# Editing a nanobody against a Georgenia RimI-like enzyme

A loop glycine, with no side chain to shield its backbone, lies among the charged helices and proline-rich stretch that make up this site. The target is a ribosomal protein S18 acetylase RimI-like enzyme from Georgenia. All structures and binding effects here are computed by a predictive model rather than measured.

Target sequence: MVVAATEADWQEYRDVRLRALAESPAAFGSTLQRERAFDDAVWRERAGSGRTLLARLRGAPVGLVTTIEEEGRPDERQIVSMWVDPAVRRSGVGRALVLAALRAVRAQGVRRATLFVADGNEAAARFYERLGFTSTGERQPLPSDPGRGEERYAIDV

Starting nanobody: QVQLQESGGGLVQPGGSLRLSCAASGFAFYDYNMGWFRQAPGKEREFVAASIWSADSANYADSVKGRFTISTDNAKNTVYLQMNSLNSGDTAVYYCAALSIHKRNYYSESSYRYWGQGTQVTVSS

Modelled complex:
């Protein structure tokens, strides 16, 4: 079950977000140490922003994804902060999160969703391609390793 | 409603120091990493520094490493750039900018959502 987070979901959102930061620190622009220090008001505001979807499996929170607007790209949304608990990665949760994100993007009146896949991450590329994303050829350097890149993938919604 | 306001620029002699400040308002400061860029006359705007929780050498342009230090005061929603050992190559307009914590590409200006108006730094004897 994938739902849009609300302010009422803030503790569940915090739990999943902190687990994601602990498990995949290189995948985020923030850290567990920094965000663990945020008080409840910050988490309530984030959960209530309307930009994050939560995945539950058997009532337990197991994943999240966020959509954001990019500067200069009002007709697109970027999918970021995609994470699924390792224990359930082969259960279809990731697919459910992405499909729900695409529905949310369409509900905003936006016709295109994008994301970046790091060079060499063939598993992620195949995963998104099976969902209908295609490579755009647009590239940017990875922040952690400027000699490597990442590529924008896109889908019409 | 979003404002990034730089201050602390001015005229300084070579070898001197300046501290720039950037006060942020109108957005959730804790959801952004902050950065500094600069633009010399007739040149492209270039990355200078970014304040990310893991502050390491990857957070500074090579041309300023060891001379510039970025820091934040979260209670005041303010980011600073301490600039030491200034030389004529540092003459530029300095801009602060805000990067969503959901973005990782801190040295690319296209990743930043909000920008200040800039403050002039001039290094002249």
């Amino acid at each position: 079950m994938v739902v849009a987070a609300t302010e009422a979901d803030w503790q569940e959102y915090r739990d999943v977000r902190l687990r994601a930061l602990a498990e995949s620190p290189a995948a985020f622009g923030s850290t567990l140490q920094r965000e663990r220090a945020f008080d409840d008001a910050v988490w309530r505001e984030r959960a209530g922003s309307g930009r994050t979807l939560l995945a539950r499996l058997r009532g337990a929170p197991v994943g999240l994804v966020t959509t954001i607007e990019e500067e200069g790209r009002p007709d697109e949304r970027q999918i970021v902060s995609m994470w699924v608990d390792p224990a359930v990665r082969r259960s279809g949760v990731g697919r459910a999160l992405v499909l729900a994100a695409l529905r949310a993007v369409r509900a905003q009146g936006v016709r295109r969703a994008t994301l970046f896949v790091a060079d060499g991450n063939e598993a992620a590329a195949r995963f998104y391609e099976r969902l209908g994303f295609t490579s755009t050829g647009e590239r940017q350097p990875l922040p952690s390793d400027p000699g490597r890149g990442e590529e924008r993938y896109a889908i019409d919604v | 409603q979003v404002q990034l306001q730089e201050s602390g620029g001015g005229l300084v002699q070579p070898g001197g120091s300046l501290r720039l400040s950037c006060a942020a308002s109108g957005f959730a400061f804790y959801d952004y990493n902050m950065g500094w860029f600069r633009q010399a006359p007739g040149k492209e705007r270039e990355f200078v520094a970014a304040s990310i929780w893991s502050a390491d050498s990857a957070n500074y342009a090579d041309s300023v490493k060891g001379r510039f230090t970025i820091s934040t005061d979260n209670a005041k929603n303010t980011v600073y750039l301490q600039m030491n050992s200034l030389n004529s190559g540092d003459t530029a307009v300095y801009y602060c900018a805000a990067l969503s914590i959901h973005k990782r590409n801190y040295y690319s200006e296209s990743s930043y959502r909000y920008w200040g108006q800039g403050t002039q730094v001039t290094v002249s004897s």

Numbering is sequential along each chain and follows no antibody scheme. Every edit is to the binder.

## Trial 1: valine in place of Ala28, proline in place of Tyr106, threonine in place of Arg113

This triple mutant looks like a step backward in predicted binding. In the starting binder, Tyr106 rests on target Pro143, Arg113 pairs with target Glu69, and Ala28 grazes target Glu45. The variant cannot be placed reliably, and no single edit can be blamed.

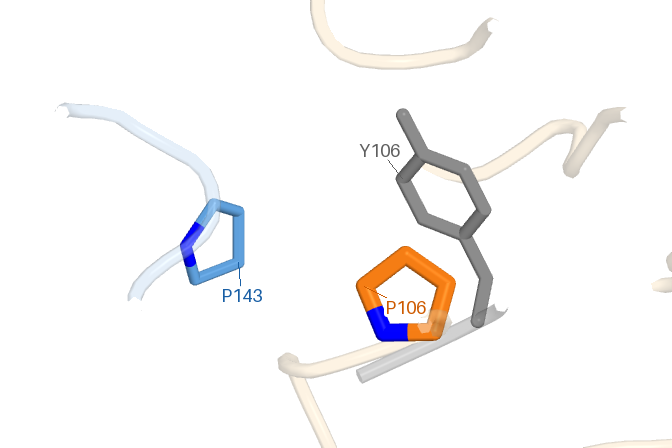
Proline in place of Tyr106 near target Pro143, with the old side chain gray, the new one orange and the target blue. These views use one predicted model apiece and draw its polar contacts as dashes; the text counts only contacts that most of the models share.

## Trial 2: glutamate in place of Trp53

When glutamate replaces Trp53 in CDR2, predicted binding declines. The indole lies against target Thr31 and Arg34, whereas glutamate keeps only Thr31. Binder Ile101 also loses its hold on target Gly29 and Ser30, so the cost may extend into CDR3.

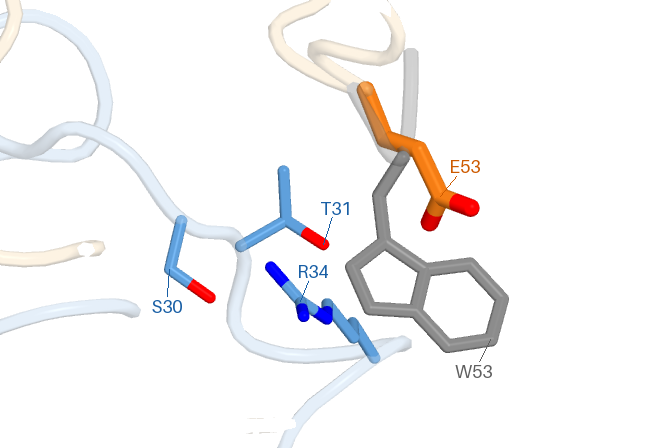
Glutamate in place of Trp53, with target Ser30, Thr31 and Arg34.

## Trial 3: glutamine in place of Ile101

With glutamine in place of Ile101, predicted affinity goes up. This CDR3 position trades contacts with target Gly29 and Ser30 for a hydrogen bond to target Arg17, which plausibly suits an amide. The backbone of binder Phe29 also bonds to target Arg34. The edit is carried forward.

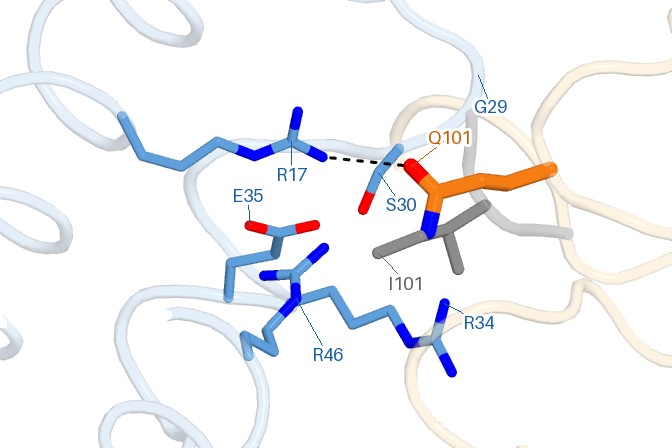
Glutamine in place of Ile101, with target Arg17, Gly29 and Ser30.

## Trial 4: leucine in place of Asn105

Engineered into the best design so far, leucine in place of Asn105 loosens modelled binding. Both CDR3 side chains sit against target Pro141, so the contacts do not explain the loss.

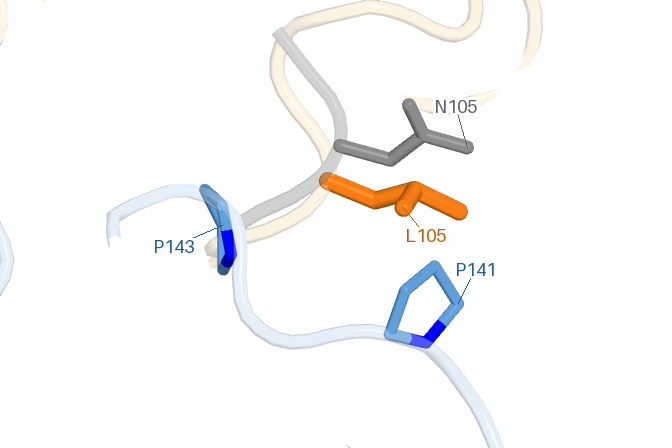
Leucine in place of Asn105, with target Pro141 and Pro143.

## Trial 5: phenylalanine in place of Tyr30

Phenylalanine in place of Tyr30 is predicted to make a looser binder. The CDR1 ring still nestles against target Phe38, Val42, Glu45 and Arg46, but the hydrogen bond to Glu45 disappears with the hydroxyl. A new backbone bond to Arg46 apparently does not compensate.

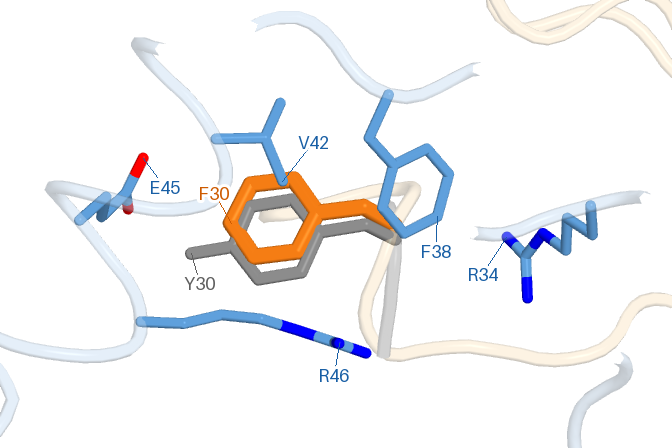
Phenylalanine in place of Tyr30, with target Phe38, Val42, Glu45 and Arg46.

## Trial 6: aspartate in place of Tyr30

Aspartate in place of Tyr30 looks like a large step backward in the prediction. No dependable binding arrangement emerges. Losing the ring and bringing a negative charge near target Glu45 probably both hurt.

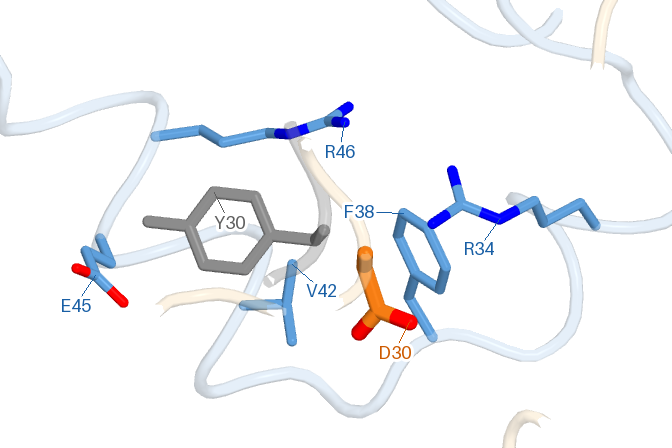
Aspartate in place of Tyr30, with target Phe38, Val42 and Glu45.

## Trial 7: histidine in place of Tyr32

When histidine replaces Tyr32 in CDR1, computed binding declines. The backbones of binder residues 29 and 32 release target Arg34, and binder Asn33 releases target Gly29, which bonds to binder Ser54 instead. The tyrosine may help shape its loop.

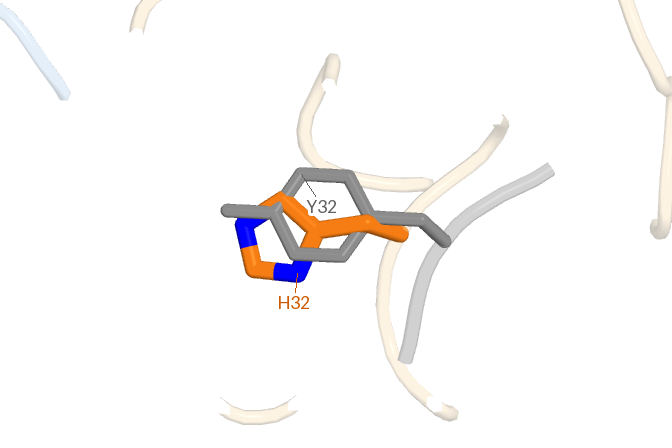
Histidine in place of Tyr32, with no target residue close enough to draw.

## Trial 8: alanine in place of Ser54, proline in place of Gln101, alanine in place of Arg113

Under these three edits, predicted affinity goes down sharply. The binder shifts, and Ala54 settles against target Gly29, Pro143 and Ser144, while Ala113 still touches target Glu71. Proline lacks glutamine's bond to target Arg17, and CDR1 loses bonds to target Arg34 and Gly29. The edits' individual effects cannot be separated.

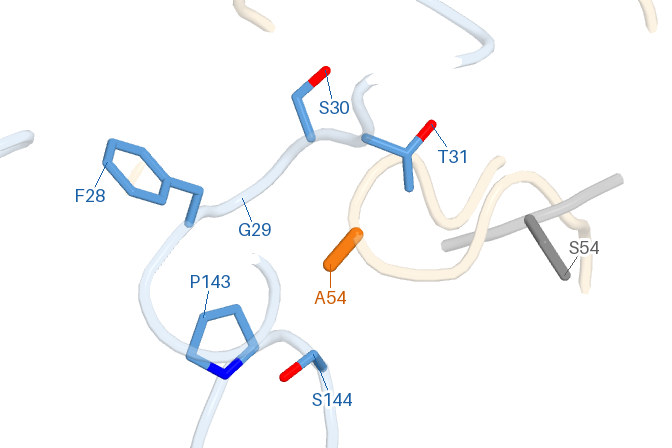
Alanine in place of Ser54, with target Gly29, Pro143 and Ser144 and the old binder laid onto the new pose.

## Trial 9: glutamine in place of Asn33

Built into the best design so far, glutamine in place of Asn33 greatly loosens predicted binding. The hydrogen bond to the backbone of target Gly29 goes, and the repositioned binder loses bonds to target Arg34 and Arg17. One extra methylene may put the amide out of register.

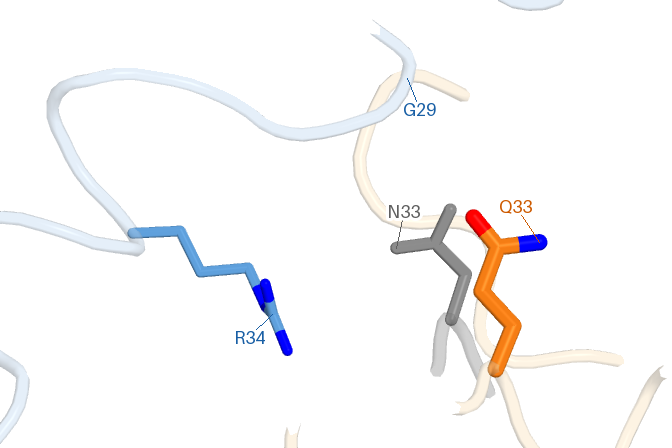
Glutamine in place of Asn33, with target Gly29 and Arg34.

## Trial 10: glutamate in place of Trp53, alanine in place of Ser54, arginine in place of Lys103

Together these edits are expected to make a tighter binder. Glu53 only brushes target Thr31, much as tryptophan brushes that loop, and neither Ala54 nor Arg103 has a lasting partner. The contacts leave the gain unexplained. All three are carried forward, including the glutamate that fares worse alone in trial 2.

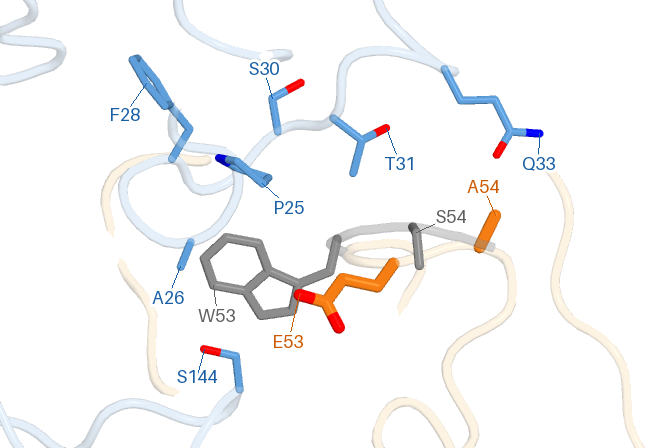
Glutamate in place of Trp53 and alanine in place of Ser54, with target Ser30, Thr31 and Ser144.

## Trial 11: arginine in place of Tyr30

Arginine in place of Tyr30 looks like a major setback for predicted binding. The variant finds no reliable placement. Although arginine could in principle pair with target Glu45, a flexible, charged chain seems a poor substitute for a ring against target Phe38 and Val42.

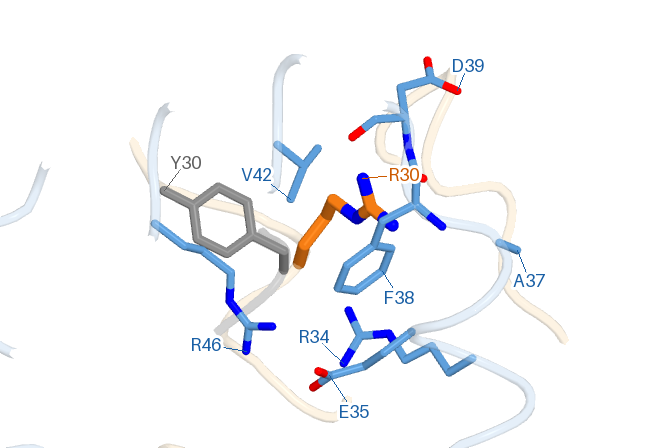
Arginine in place of Tyr30, laid onto the earlier pose beside target Phe38, Val42 and Arg46.

## Trial 12: valine in place of Tyr30, tyrosine in place of Asp31, alanine in place of Tyr107

When these edits enter the best design so far, modelled binding declines steeply. The complex becomes uncertain. Removing the Tyr30 ring and Asp31's salt bridges to target Arg46 and Arg51 is a plausible cause, since binder Tyr107 has no steady contact to lose, but no edit is isolated.

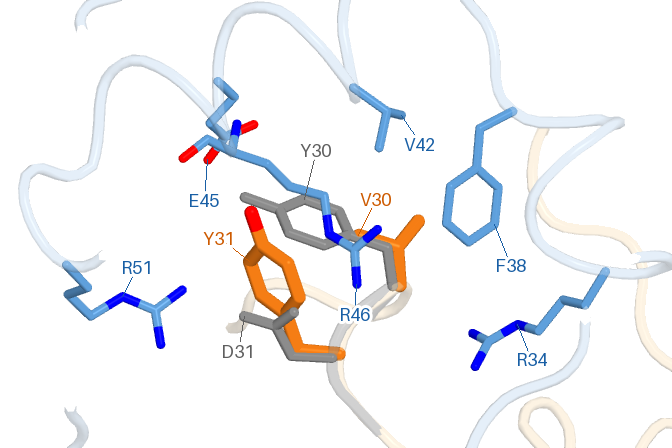
Valine in place of Tyr30 and tyrosine in place of Asp31, laid onto the earlier pose beside target Phe38, Arg46 and Arg51.

## Trial 13: phenylalanine in place of Tyr30, aspartate in place of Asn33, valine in place of Arg104

Under this combination, computed affinity drops a long way. The original residues hydrogen-bond to target Glu45, Gly29 and Ala27 respectively, and the variant has no trustworthy placement. Disturbing CDR1 and CDR3 together may compound the cost seen in trial 5.

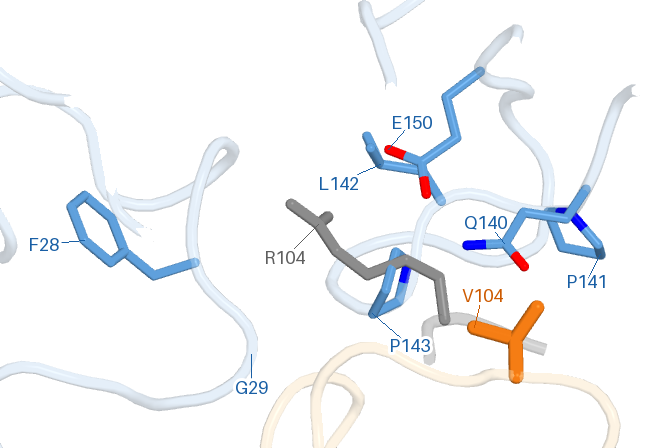
Valine in place of Arg104, with target Phe28, Pro143 and Glu150.

## Trial 14: phenylalanine in place of Tyr30, aspartate in place of Tyr106, arginine in place of Tyr107

Engineered into the best design so far, these edits loosen predicted binding severely. Phe30 again lacks the bond to target Glu45, Asp106 gives up tyrosine's contact with target Pro143, and Arg107 finds no partner. Bonds to target Gly29, Arg17 and Ala27 also go, and the losses apparently outweigh a new salt bridge from binder Arg103 to target Glu70.

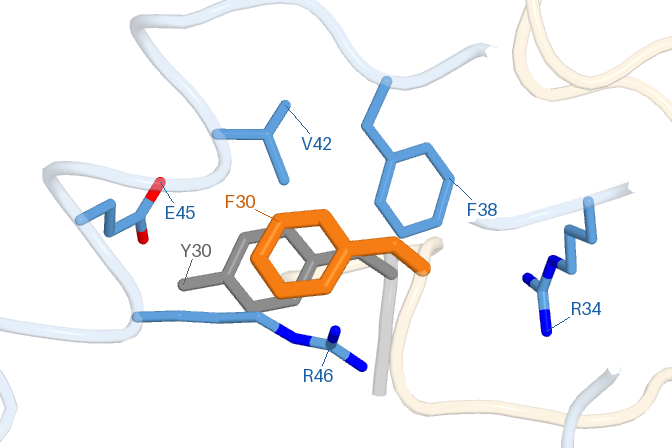
Phenylalanine in place of Tyr30, with target Arg34, Phe38, Val42 and Glu45.

## Trial 15: phenylalanine in place of Leu99

Phenylalanine in place of Leu99 is predicted to make a much looser binder. Neither residue steadily touches the target, and the small changes elsewhere hardly explain so large a loss. An indirect effect on CDR3's shape is possible.

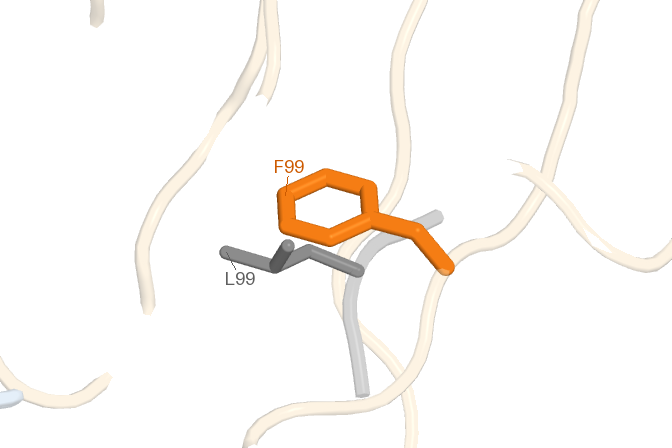
Phenylalanine in place of Leu99, with no target residue close enough to draw.

## Trial 16: tryptophan in place of Glu53

Restoring tryptophan in place of Glu53 looks like a large step backward in modelled binding. The indole leans on target Arg34, the binder moves, and its Phe29, Tyr32 and Asn33 lose their hydrogen bonds to the target. Read alongside trial 2, this suggests that the preference here depends on the binder's other residues.

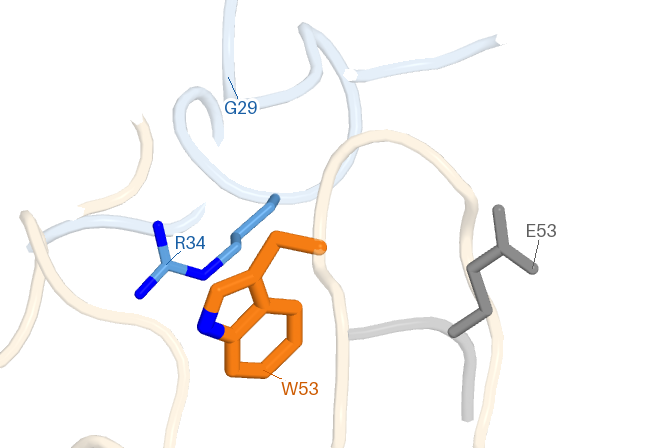
Tryptophan in place of Glu53, with target Gly29 and Arg34 and the old binder laid onto the new pose.

## Trial 17: phenylalanine in place of Leu99, tyrosine in place of Arg104, aspartate in place of Tyr107

When these edits are introduced together, predicted binding improves. Where Arg104 meets target Ala27 and Pro143, Tyr104 spans target Pro141, Pro143 and Pro146 and bonds through its backbone to target Gln140. Aromatic rings generally stack well on prolines.

The binder shifts, exchanging several CDR1 bonds for new ones: its Glu53 pairs with target Arg34, and its Ala54 bonds backbone to backbone with target Gly29. Phe99 and Asp107 make no lasting contact but could act indirectly, so the credit belongs to the set. All three are kept.

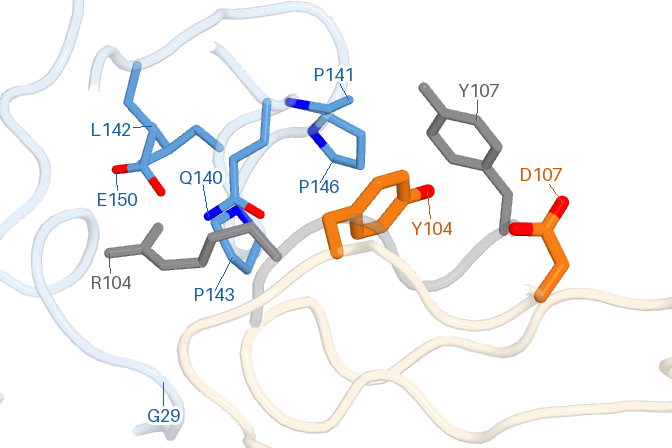
Tyrosine in place of Arg104 and aspartate in place of Tyr107, with target Gln140, Pro141, Pro143 and Pro146.

## Trial 18: phenylalanine in place of Ser100

With phenylalanine in place of Ser100, expected affinity goes down. Serine only skims target Ile68, while the ring presses against target Ile68 and Val80. However, binder Arg103 leaves target Phe116 and binder Arg113 loses its salt bridge to target Glu69, suggesting that the added bulk displaces useful CDR3 contacts.

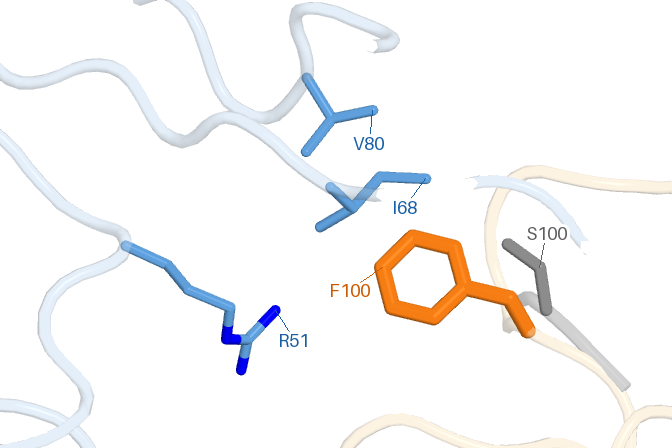
Phenylalanine in place of Ser100, with target Arg51, Ile68 and Val80.

## The final design and what the target wants

The overall best design comes from trial 17, with a confidently modelled interface and far better predicted binding than the start. Its new residues are Glu53, Ala54, Phe99, Gln101, Arg103, Tyr104 and Asp107.

Final nanobody: QVQLQESGGGLVQPGGSLRLSCAASGFAFYDYNMGWFRQAPGKEREFVAASIEAADSANYADSVKGRFTISTDNAKNTVYLQMNSLNSGDTAVYYCAAFSQHRYNYDSESSYRYWGQGTQVTVSS

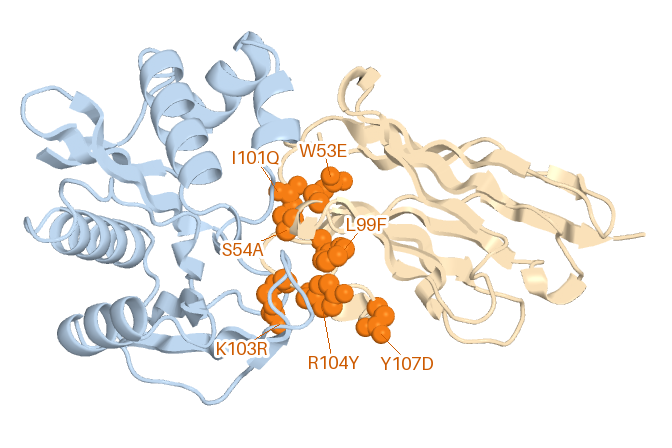
The whole final complex, with the target pale blue, the binder pale orange and the side chains that differ from the start as orange spheres.

In CDR1, the predictions favor tyrosine at position 30, with its ring against target Phe38 and Val42 and its hydroxyl on target Glu45. Beside it, an acidic residue at 31 meets target Arg46 and Arg51. In CDR2, the favored design offers glutamate at 53 to target Arg34, a benefit that depends on accompanying edits, and fits a small alanine at 54 against target Gly29.

In CDR3, it uses glutamine at 101 beside target Gly29, arginine at 103 for target Glu70 and Glu138, arginine at 113 for target Glu69, and an aromatic ring at 104 across the target's prolines. Support for binder positions 31, 54, 103, 104 and 113 comes only from contacts and combined edits.

The predictions argue against replacing binder Tyr30, lengthening Asn33, or using histidine at 32, phenylalanine at 100 or leucine at 105. Phenylalanine at 99 is strongly disfavored alone yet belongs to the best combination, so each preference holds most firmly in the design where it is tested.